# Side-chain changes in a minibinder against a Zymomonas TetR-family regulator

## The starting interface

The starting design is a 65-residue minibinder that lays two helices and their connecting loop against a helical surface of its target, a TetR-family transcriptional regulator from Zymomonas. Every judgement of binding here comes from a prediction, and the structures too are computed rather than measured.

Target sequence: MEIMNISKQYKGIDRREAILEEAKRFFLEKGYAETSMSAIAAKVGGSKGTLWSHFPSKEALFRAVIERLAGEFHKVYTDLLNPQAEIEIALNQYGCHFCRNIIEPDKRALFRLAIVECWRFPEVGKIFYEAGPQTAMRKLASYFASAMEKKQIRQEDPEYAASFFLHSLCARSKASRLYNIPQGNLANKEEIEADVSQIVSLFLKAYAP

Starting binder sequence: SLPYTNEEIKQMLKNFGQFFAEEFGDEAMLNPGDDVDEMTEEQKELLVKILESFFEFLPNAKDRS

Backbone model:
């Protein structure tokens, strides 16, 4: 295949990004077990040696893919947890984005992949869990610890507060889907906003200074 | 030690698969539930952490009226 030389269309730095984008498609479409580094190299163009110079193993490539996706996700939520904003406003924006974006296609595919493959490939599960859910919990806990220091909420275990907040958000939004409540009632932007607003209000009352 | 029996983990996996099929219109996910009895405790611990991070999975009963 000489019609497209991806390395000529992309500068050297962009070569790594092209590899990551194609690797993501392979992992999400074929799964970890069925993904071949040779197949990815063929699709991106260039030698297998070039792929291996960037990523010495399938695990290293998978880690880089997951860390990029998780990094994009966490950046959005980090920006929404603005310490200069009133805490109720910040938590409402966080909660609304969390509930609307938890079902994004790539995130759904990653959860499915992690659950299906983690017992045969523990590195898949560990990489996913550490970069995604664990990091999200840790970042929210850090935000709550800072809010507690500023006396915006009362001093408690910030990790427990983060877990409680996230489970409250996800339980209501997903409980309607798990208990056969029509999706129209919770897919609606206004309904998500109302549910999140109620949960944030209850959380802040429970954690009042 | 794990807070769940193997049968409870199998049920969590079934609930997760049903949720995905119904919410996203996807074909049934691959079913690792048949392999739970062969998993080490460490493998099950990781699986449970991932399942819990997706928040509780319940049986989806079509007949709820």
């Amino acid at each position: 295949m000489e019609i497209m030389n991806i390395s000529k269309q992309y500068k050297g730095i962009d070569r790594r990004e092209a590899i990551l984008e194609e690797a993501k498609r392979f992992f999400l479409e074929k799964g970890y077990a069925e993904t071949s580094m040779s197949a990815i190299a063929a699709k991106v163009g260039g030698s297998k040696g070039t792929l291996w110079s960037h990523f010495p193993s399938k695990e290293a490539l998978f880690r880089a893919v997951i860390e990029r996706l998780a990094g994009e996700f966490h950046k959005v939520y980090t920006d929404l947890l603005n310490p200069q904003a009133e805490i109720e406003i910040a938590l409402n924006q966080y909660g609304c984005h969390f509930c609307r974006n938890i079902i994004e296609p790539d995130k759904r595919a990653l959860f499915r992949l992690a659950i299906v493959e983690c017992w045969r490939f523990p590195e898949v599960g560990k990489i996913f869990y550490e970069a995604g859910p664990q990091t999200a919990m840790r970042k929210l806990a850090s935000y709550f610890a800072s809010a507690m220091e500023k006396k915006q909420i009362r001093q408690e275990d910030p990790e427990y507060a983060a877990s409680f907040f996230l489970h409250s958000l996800c339980a209501r939004s997903k409980a309607s889907r798990l208990y056969n409540i029509p999706q129209g009632n919770l897919a609606n932007k206004e309904e998500i906003e109302a549910d999140v607003s109620q949960i944030v209000s209850l959380f802040l009352k429970a954690y009042a200074p | 030690s794990l807070p769940y029996t193997n049968e409870e983990i199998k049920q969590m996996l079934k609930n997760f698969g049903q949720f995905f099929a119904e919410e996203f219109g996807d074909e049934a996910m691959l079913n690792p539930g048949d392999d739970v009895d062969e998993m080490t405790e460490e493998q099950k611990e990781l699986l449970v952490k991932i399942l819990e991070s997706f928040f509780e999975f319940l049986p989806n009963a079509k007949d709820r009226s």

On binder helix 2, Leu46, Leu47, Ile50, Leu51 and Phe54 cover a largely nonpolar target patch that includes Phe111, Ile115, Cys118, Gly125 and Phe128. Helix 1 sets several phenylalanines and Glu23 against target Arg108, Arg112 and Arg177, while the loop rests on target Val116 and Trp119. All target residues discussed have numbers above 65, so lower numbers always belong to the binder. Each step alters the current lead, the best design so far, and is compared with it.

## Helix 2 and its flanks

In step 1, N60E leaves predicted binding unchanged. Asn60, on binder helix 3, has no stable partner, whereas Glu60 forms a salt bridge with target Arg177. The new ion pair brings no evident benefit, and the starting design remains the current lead.

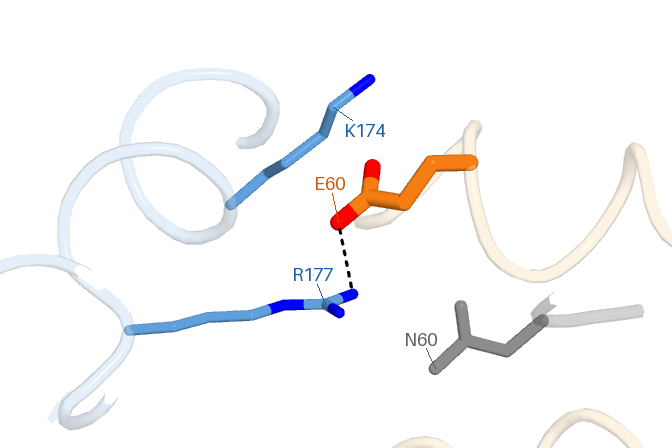
N60E near target Lys174 and Arg177, with the old binder overlaid on the new pose, the old side chain gray, the new one orange and target residues blue. Only one of the repeated predictions is pictured each time, with dashes for its possible hydrogen bonds; the discussion ignores those that don't recur across predictions.

Step 2, L46G/F54G, is predicted to be damaging. Leu46 originally lies against target Pro122, Gly125 and Lys126, and Phe54 against Phe111, but the variant cannot be placed reliably. Glycine removes both side chains and tends to loosen helices, so either effect, at either position, could be responsible.

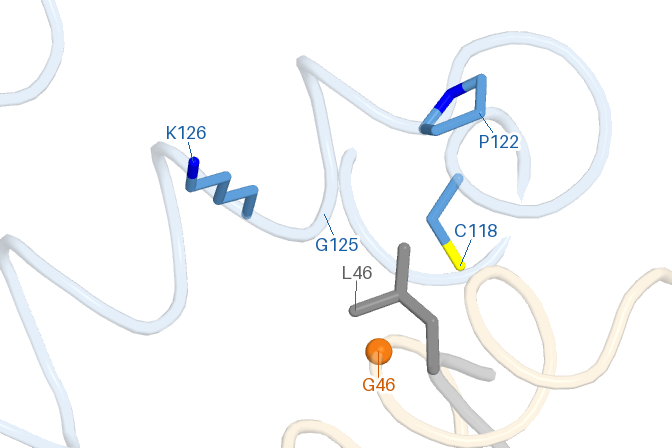
L46G beside target Cys118, Pro122, Gly125 and Lys126.

With Q43D/N60E in step 3, predicted binding is reduced. Gln43, early in helix 2, had rested on target Trp119 and hydrogen-bonded to its backbone; the variant's pose is uncertain. Since N60E alone is tolerated, suspicion falls on Asp43, which is shorter and lacks glutamine's hydrogen-bond donor.

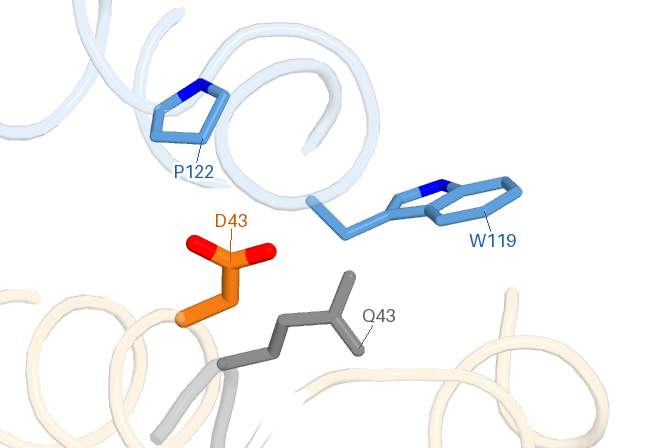
Q43D beside target Trp119 and Pro122.

Step 4, R64N, is predicted to be tolerated. Arg64, in the binder's tail, only grazes target Leu178, and Asn64 makes no lasting contact in a shifted pose. There seems to be little to lose, and the change is not kept.

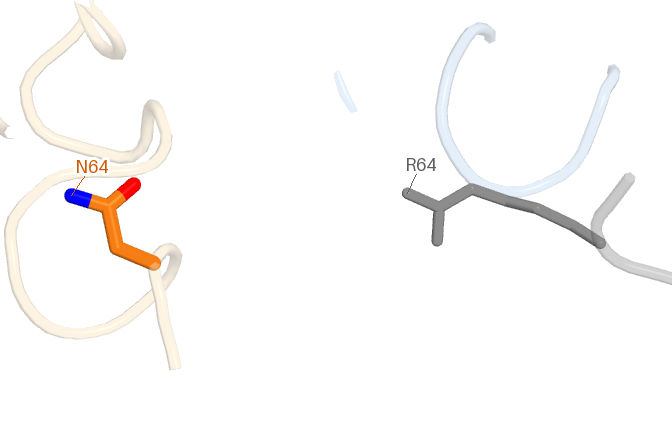
R64N, with the old binder overlaid on the new pose and no target residue near enough to draw.

I50M/L51V, in step 5, is expected to hurt. Ile50 nestles among target Ala114, Ile115, Cys118, Gly125 and Phe128, with Leu51 also on Ile115. No dependable pose emerges for the variant. Both replacements are nonpolar, which suggests that shape matters here, although their effects cannot be separated.

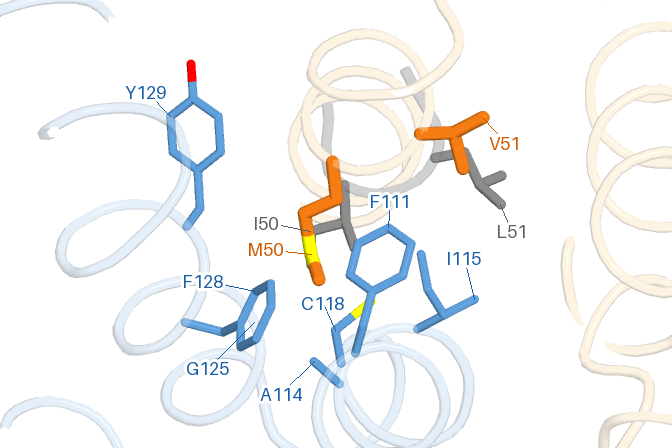
I50M/L51V among target Phe111, Ala114, Ile115, Cys118 and Phe128.

In step 6, E23Y reduces predicted binding. Glu23, on helix 1, lies along target Arg177 and forms a salt bridge with it. Tyrosine cannot supply that negative charge, a plausible cause of the decline, though its own contacts remain unresolved.

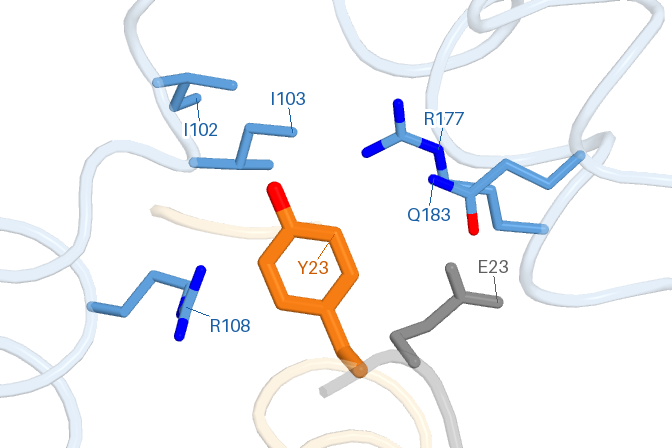
E23Y overlaid on the earlier pose, near target Ile103, Arg108 and Arg177.

Step 7, L46E, is predicted to be severely damaging. The leucine that covers target Pro122, Gly125 and Lys126 becomes an acid, and the binder has no convincing placement. Despite the nearby lysine, this site probably needs nonpolar cover, and shielding a carboxylate from water would be costly.

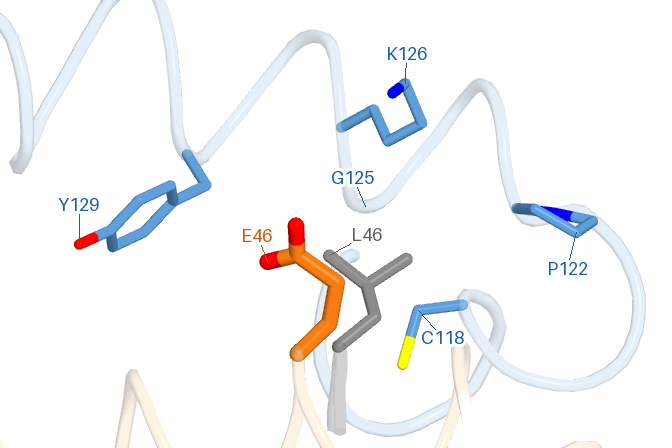
L46E overlaid on the earlier pose, near target Pro122, Gly125 and Lys126.

After F24Y in step 8, predicted binding is essentially the same. Phe24, on helix 1, leans on target Ile103 and Arg108, while Tyr24 only brushes Arg108 and Ala109. The pose shifts and brings binder Glu56 against target His167, perhaps offsetting the looser contact. The current lead stands.

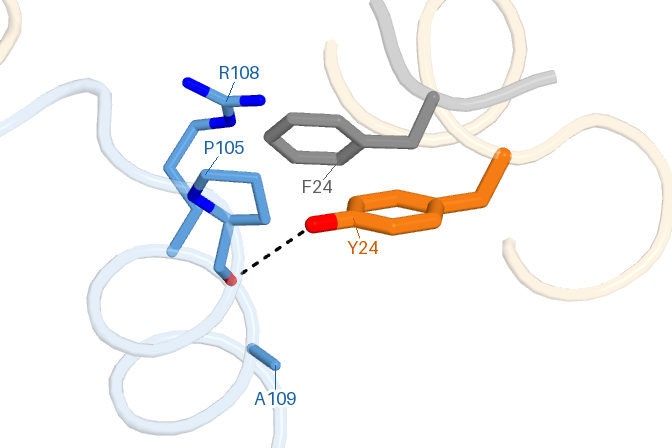
F24Y near target Pro105, Arg108 and Ala109, with the old binder overlaid on the new pose.

Step 9 combines F24Y/I50N, and predicted binding is sharply reduced. No reliable arrangement is found for the complex. Because F24Y alone is tolerated, the likely cause is Asn50, a polar amide in the nonpolar pocket that isoleucine fills between target Ile115, Cys118 and Phe128.

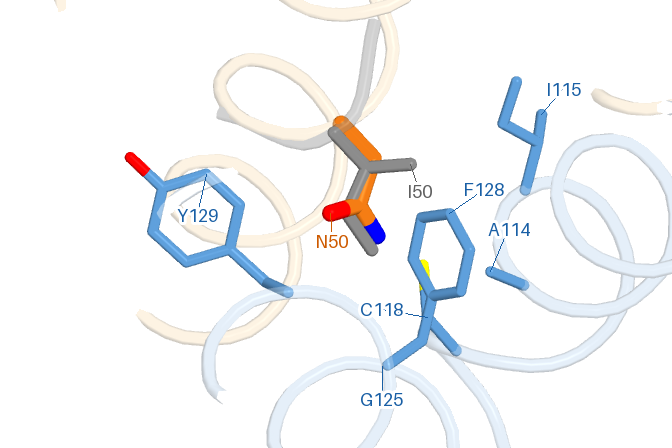
I50N overlaid on the earlier pose, among target Ala114, Ile115, Cys118 and Phe128.

## Helix 3, the loops and the ends of helix 2

In step 10, E56M/N60E improves predicted binding. Neither original residue has a steady partner. In a shifted pose, Met56 on helix 2 meets target Phe98, Leu166, His167 and Cys170, a mostly nonpolar surface suited to methionine. Glu60 touches target Cys99 and Ile192, hydrogen-bonds to Ser173 and makes a backbone-to-backbone hydrogen bond with Cys99. Binder Tyr4 and Met12 also reach target Tyr179 and Leu178, respectively. N60E alone is neutral, so the gain presumably needs Met56, by itself or with Glu60. Both changes enter the current lead.

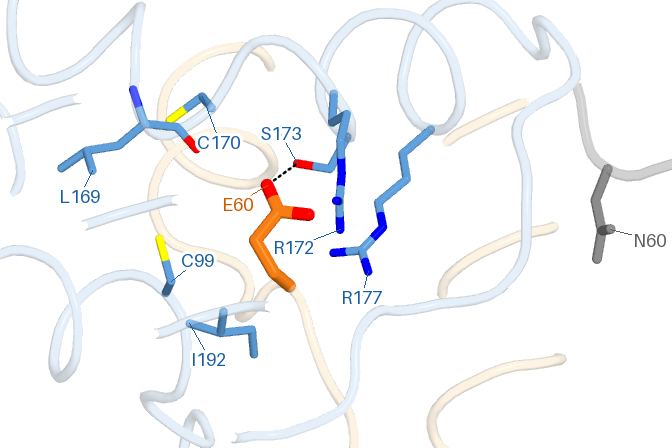
N60E near target Cys99, Ser173 and Ile192, with the old binder overlaid on the new pose.

E27P, in step 11, is predicted to be tolerated. The backbone hydrogen bond between loop residue Glu27 and target Arg112 disappears, and Pro27 finds no regular partner. Binder Glu60 also leaves target Ile192. Neither contact appears essential, and the change is not carried forward.

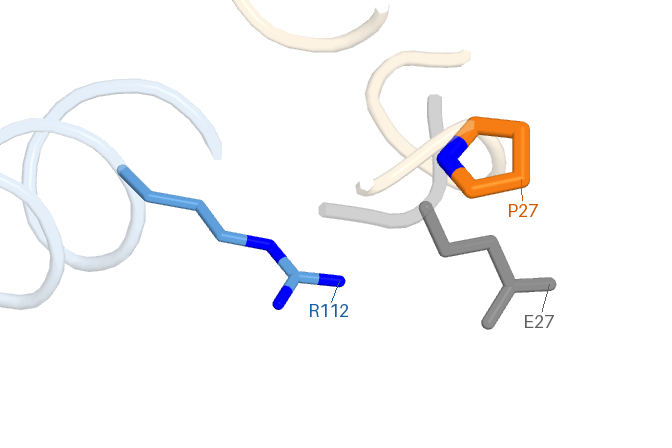
E27P beside target Arg112.

Step 12, Q43D/E60R, is expected to hurt. Asp43 gives up both the hydrogen bond and the packing with target Trp119, and merely skims Pro122. Arg60 retains the Cys99 contacts and pairs with target Asp195, but sits near the like charge of Arg172. The result agrees with step 3, although repulsion at position 60 may contribute.

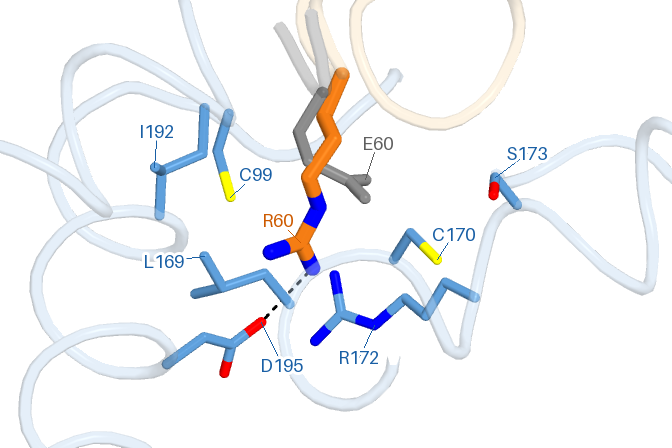
E60R near target Cys99, Arg172 and Asp195.

With M56P in step 13, predicted binding is unchanged. Pro56 keeps target His167 and Cys170 but not Phe98 or Leu166. As the pose moves, binder Tyr4 and Met12 disengage, while Phe24, Leu46 and Ile50 gain target Leu186, Pro122 and Phe111, respectively. These exchanges may balance, and a long side chain seems unnecessary here. The current lead retains Met56.

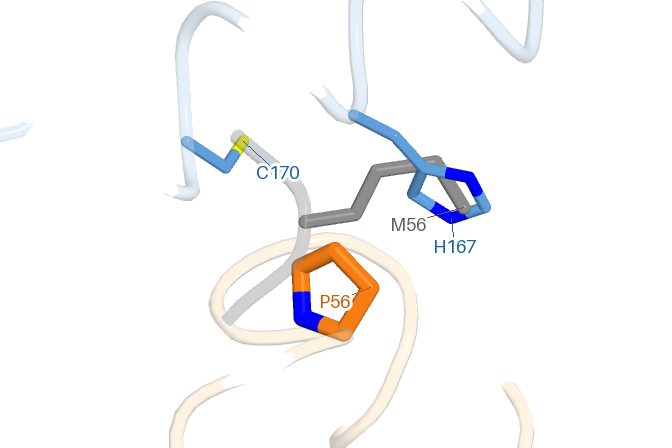
M56P beside target His167 and Cys170, with the old binder overlaid on the new pose.

Step 14, L58Y, is predicted to be highly advantageous and gives a new current lead. Leu58, in the loop before helix 3, only glances off target Ile103 and Arg177, whereas Tyr58 settles against Ile103. The binder shifts, bringing Met29, Leu46 and Ile50 onto target Arg112, Pro122 and Phe111, respectively, while its Tyr4 and Met12 lose their contacts. The larger aromatic side chain may reseat the whole interface, since its local contact hardly explains so large a gain.

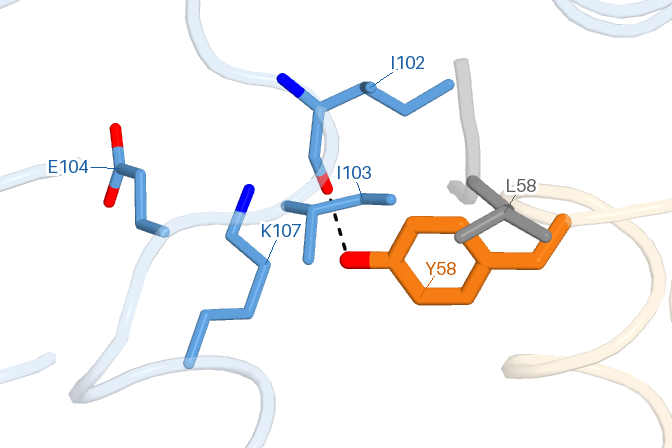
L58Y near target Ile102, Ile103 and Lys107, with the old binder overlaid on the new pose.

For Q43D/Y58F in step 15, predicted binding is reduced. Asp43 trades the hydrogen bond to the target's Trp119 backbone for contact with Pro122. Phe58 stays on Ile103 and adds Arg177, yet the contacts that binder Met29, Leu46 and Ile50 gained in step 14 are lost, and Leu46 picks up target Tyr129. Because Q43D also accompanies earlier declines, this result does not show that the tyrosine hydroxyl is required.

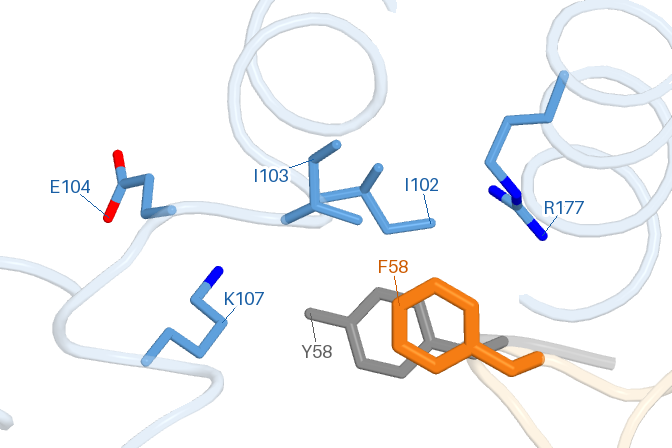
Y58F near target Ile102, Ile103 and Arg177.

## The target's arginines and the Ile115 surface

In step 16, F24D is expected to help. Phe24 simply rests against target Arg108, whereas Asp24 forms salt bridges with both Arg108 and Arg112. Binder Phe16, Phe19 and Phe54 gain target Val116, Arg108 and Ile115, respectively, while Met29 leaves Val116. With tyrosine neutral here in step 8, the inference is that this basic patch prefers a complementary charge to an aromatic ring. Asp24 joins the current lead.

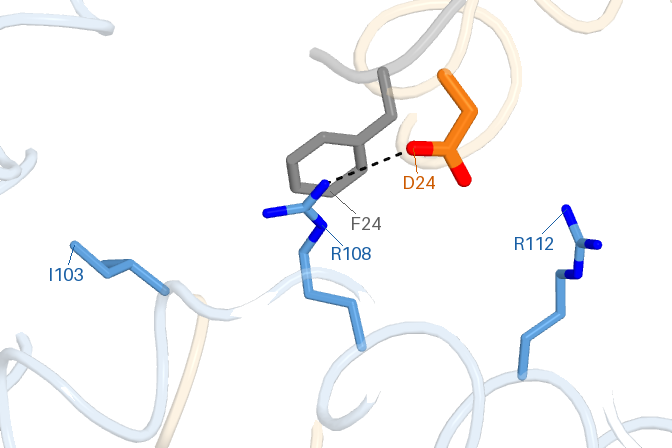
F24D beside target Ile103, Arg108 and Arg112.

Step 17 introduces D34I/R64M, and predicted binding is improved. Loop residue Asp34 has no consistent contact, while Ile34 lightly touches target Ile115, Val116 and Trp119. Arg64 by now sits close to target Arg177, and Met64 replaces that like-charge encounter with packing. Binder Glu22 gains a salt bridge to Arg177, Met29 returns to Val116, and Tyr58 hydrogen-bonds to the Arg108 backbone. Relief of repulsion and added nonpolar contact are both plausible causes, as neither change is tested alone. Both are carried forward.

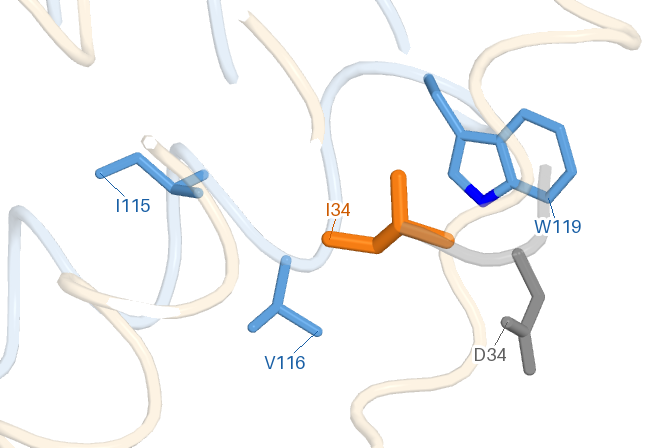
D34I near target Ile115, Val116 and Trp119, with the old binder overlaid on the new pose.

D26Y/F54L, in step 18, is predicted to be damaging. Loop residue Asp26 forms a salt bridge with target Arg112, against which Tyr26 only leans. Leu54 keeps the contacts of Phe54 with target Phe111 and Ile115. Nearby, binder Met56 gains target Leu166, and Phe57 gains Pro133 but loses Ile102. The missing charge, the smaller side chain at position 54, or both may be responsible, and neither change is kept.

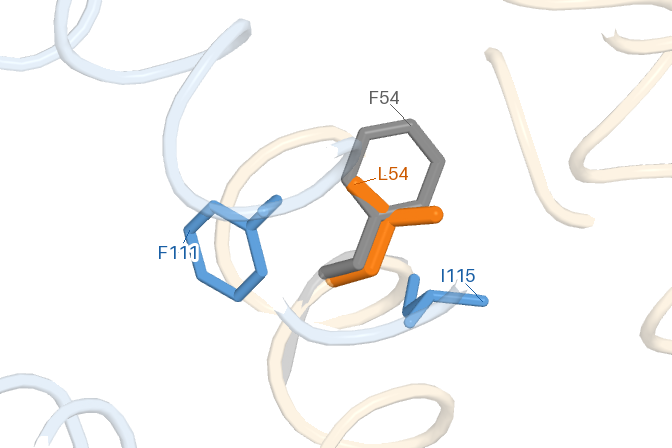
F54L beside target Phe111 and Ile115.

## The whole interface

The best design overall is that of step 17, which carries F24D/D34I/E56M/L58Y/N60E/R64M. Its predicted binding is greatly improved over the start, and its interface is modelled with confidence.

Final binder sequence: SLPYTNEEIKQMLKNFGQFFAEEDGDEAMLNPGIDVDEMTEEQKELLVKILESFFMFYPEAKDMS

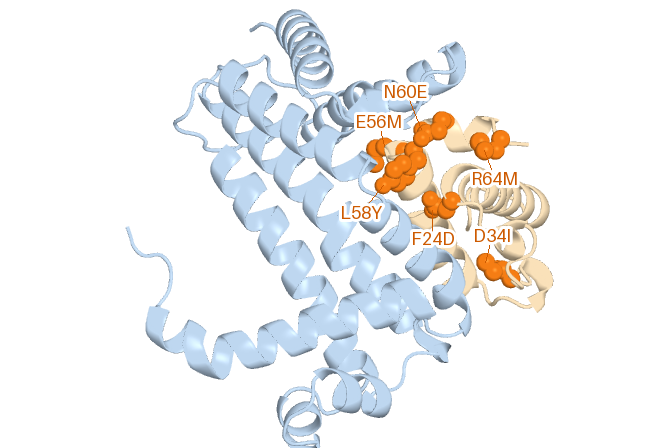
The final complex, with the target pale blue, the binder pale orange and side chains that differ from the start as orange spheres.

The predictions favor a closely fitted nonpolar face on binder helix 2: Leu46 over target Pro122 and Gly125, Ile50 in the pocket around Cys118, and Leu47, Leu51 and Phe54 around Ile115. Glutamine at position 43 appears to secure one end through the target's Trp119 backbone. At the other end, they favor an uncharged residue at 56, methionine or proline, against target His167, and tyrosine at 58, which in the final complex contacts Ile102, Arg108 and Phe111 and hydrogen-bonds to the target backbone.

Around this core, the predictions favor acids facing the target's basic residues: Glu22 and Glu23 at Arg177, Asp24 at Arg108, Asp26 at Arg112 and Asp63 at Lys174. Glu60, by target Ser173, and the nonpolar Ile34 and Met64 are supported only as parts of paired changes.

The changes most clearly expected to hurt are an acid at binder position 46, a polar side chain at 50 and tyrosine in place of Glu23. Paired changes also argue, less directly, against aspartate at 43, against trimming or reshaping the nonpolar face of helix 2, and against positive charge beside target Arg172 or Arg177.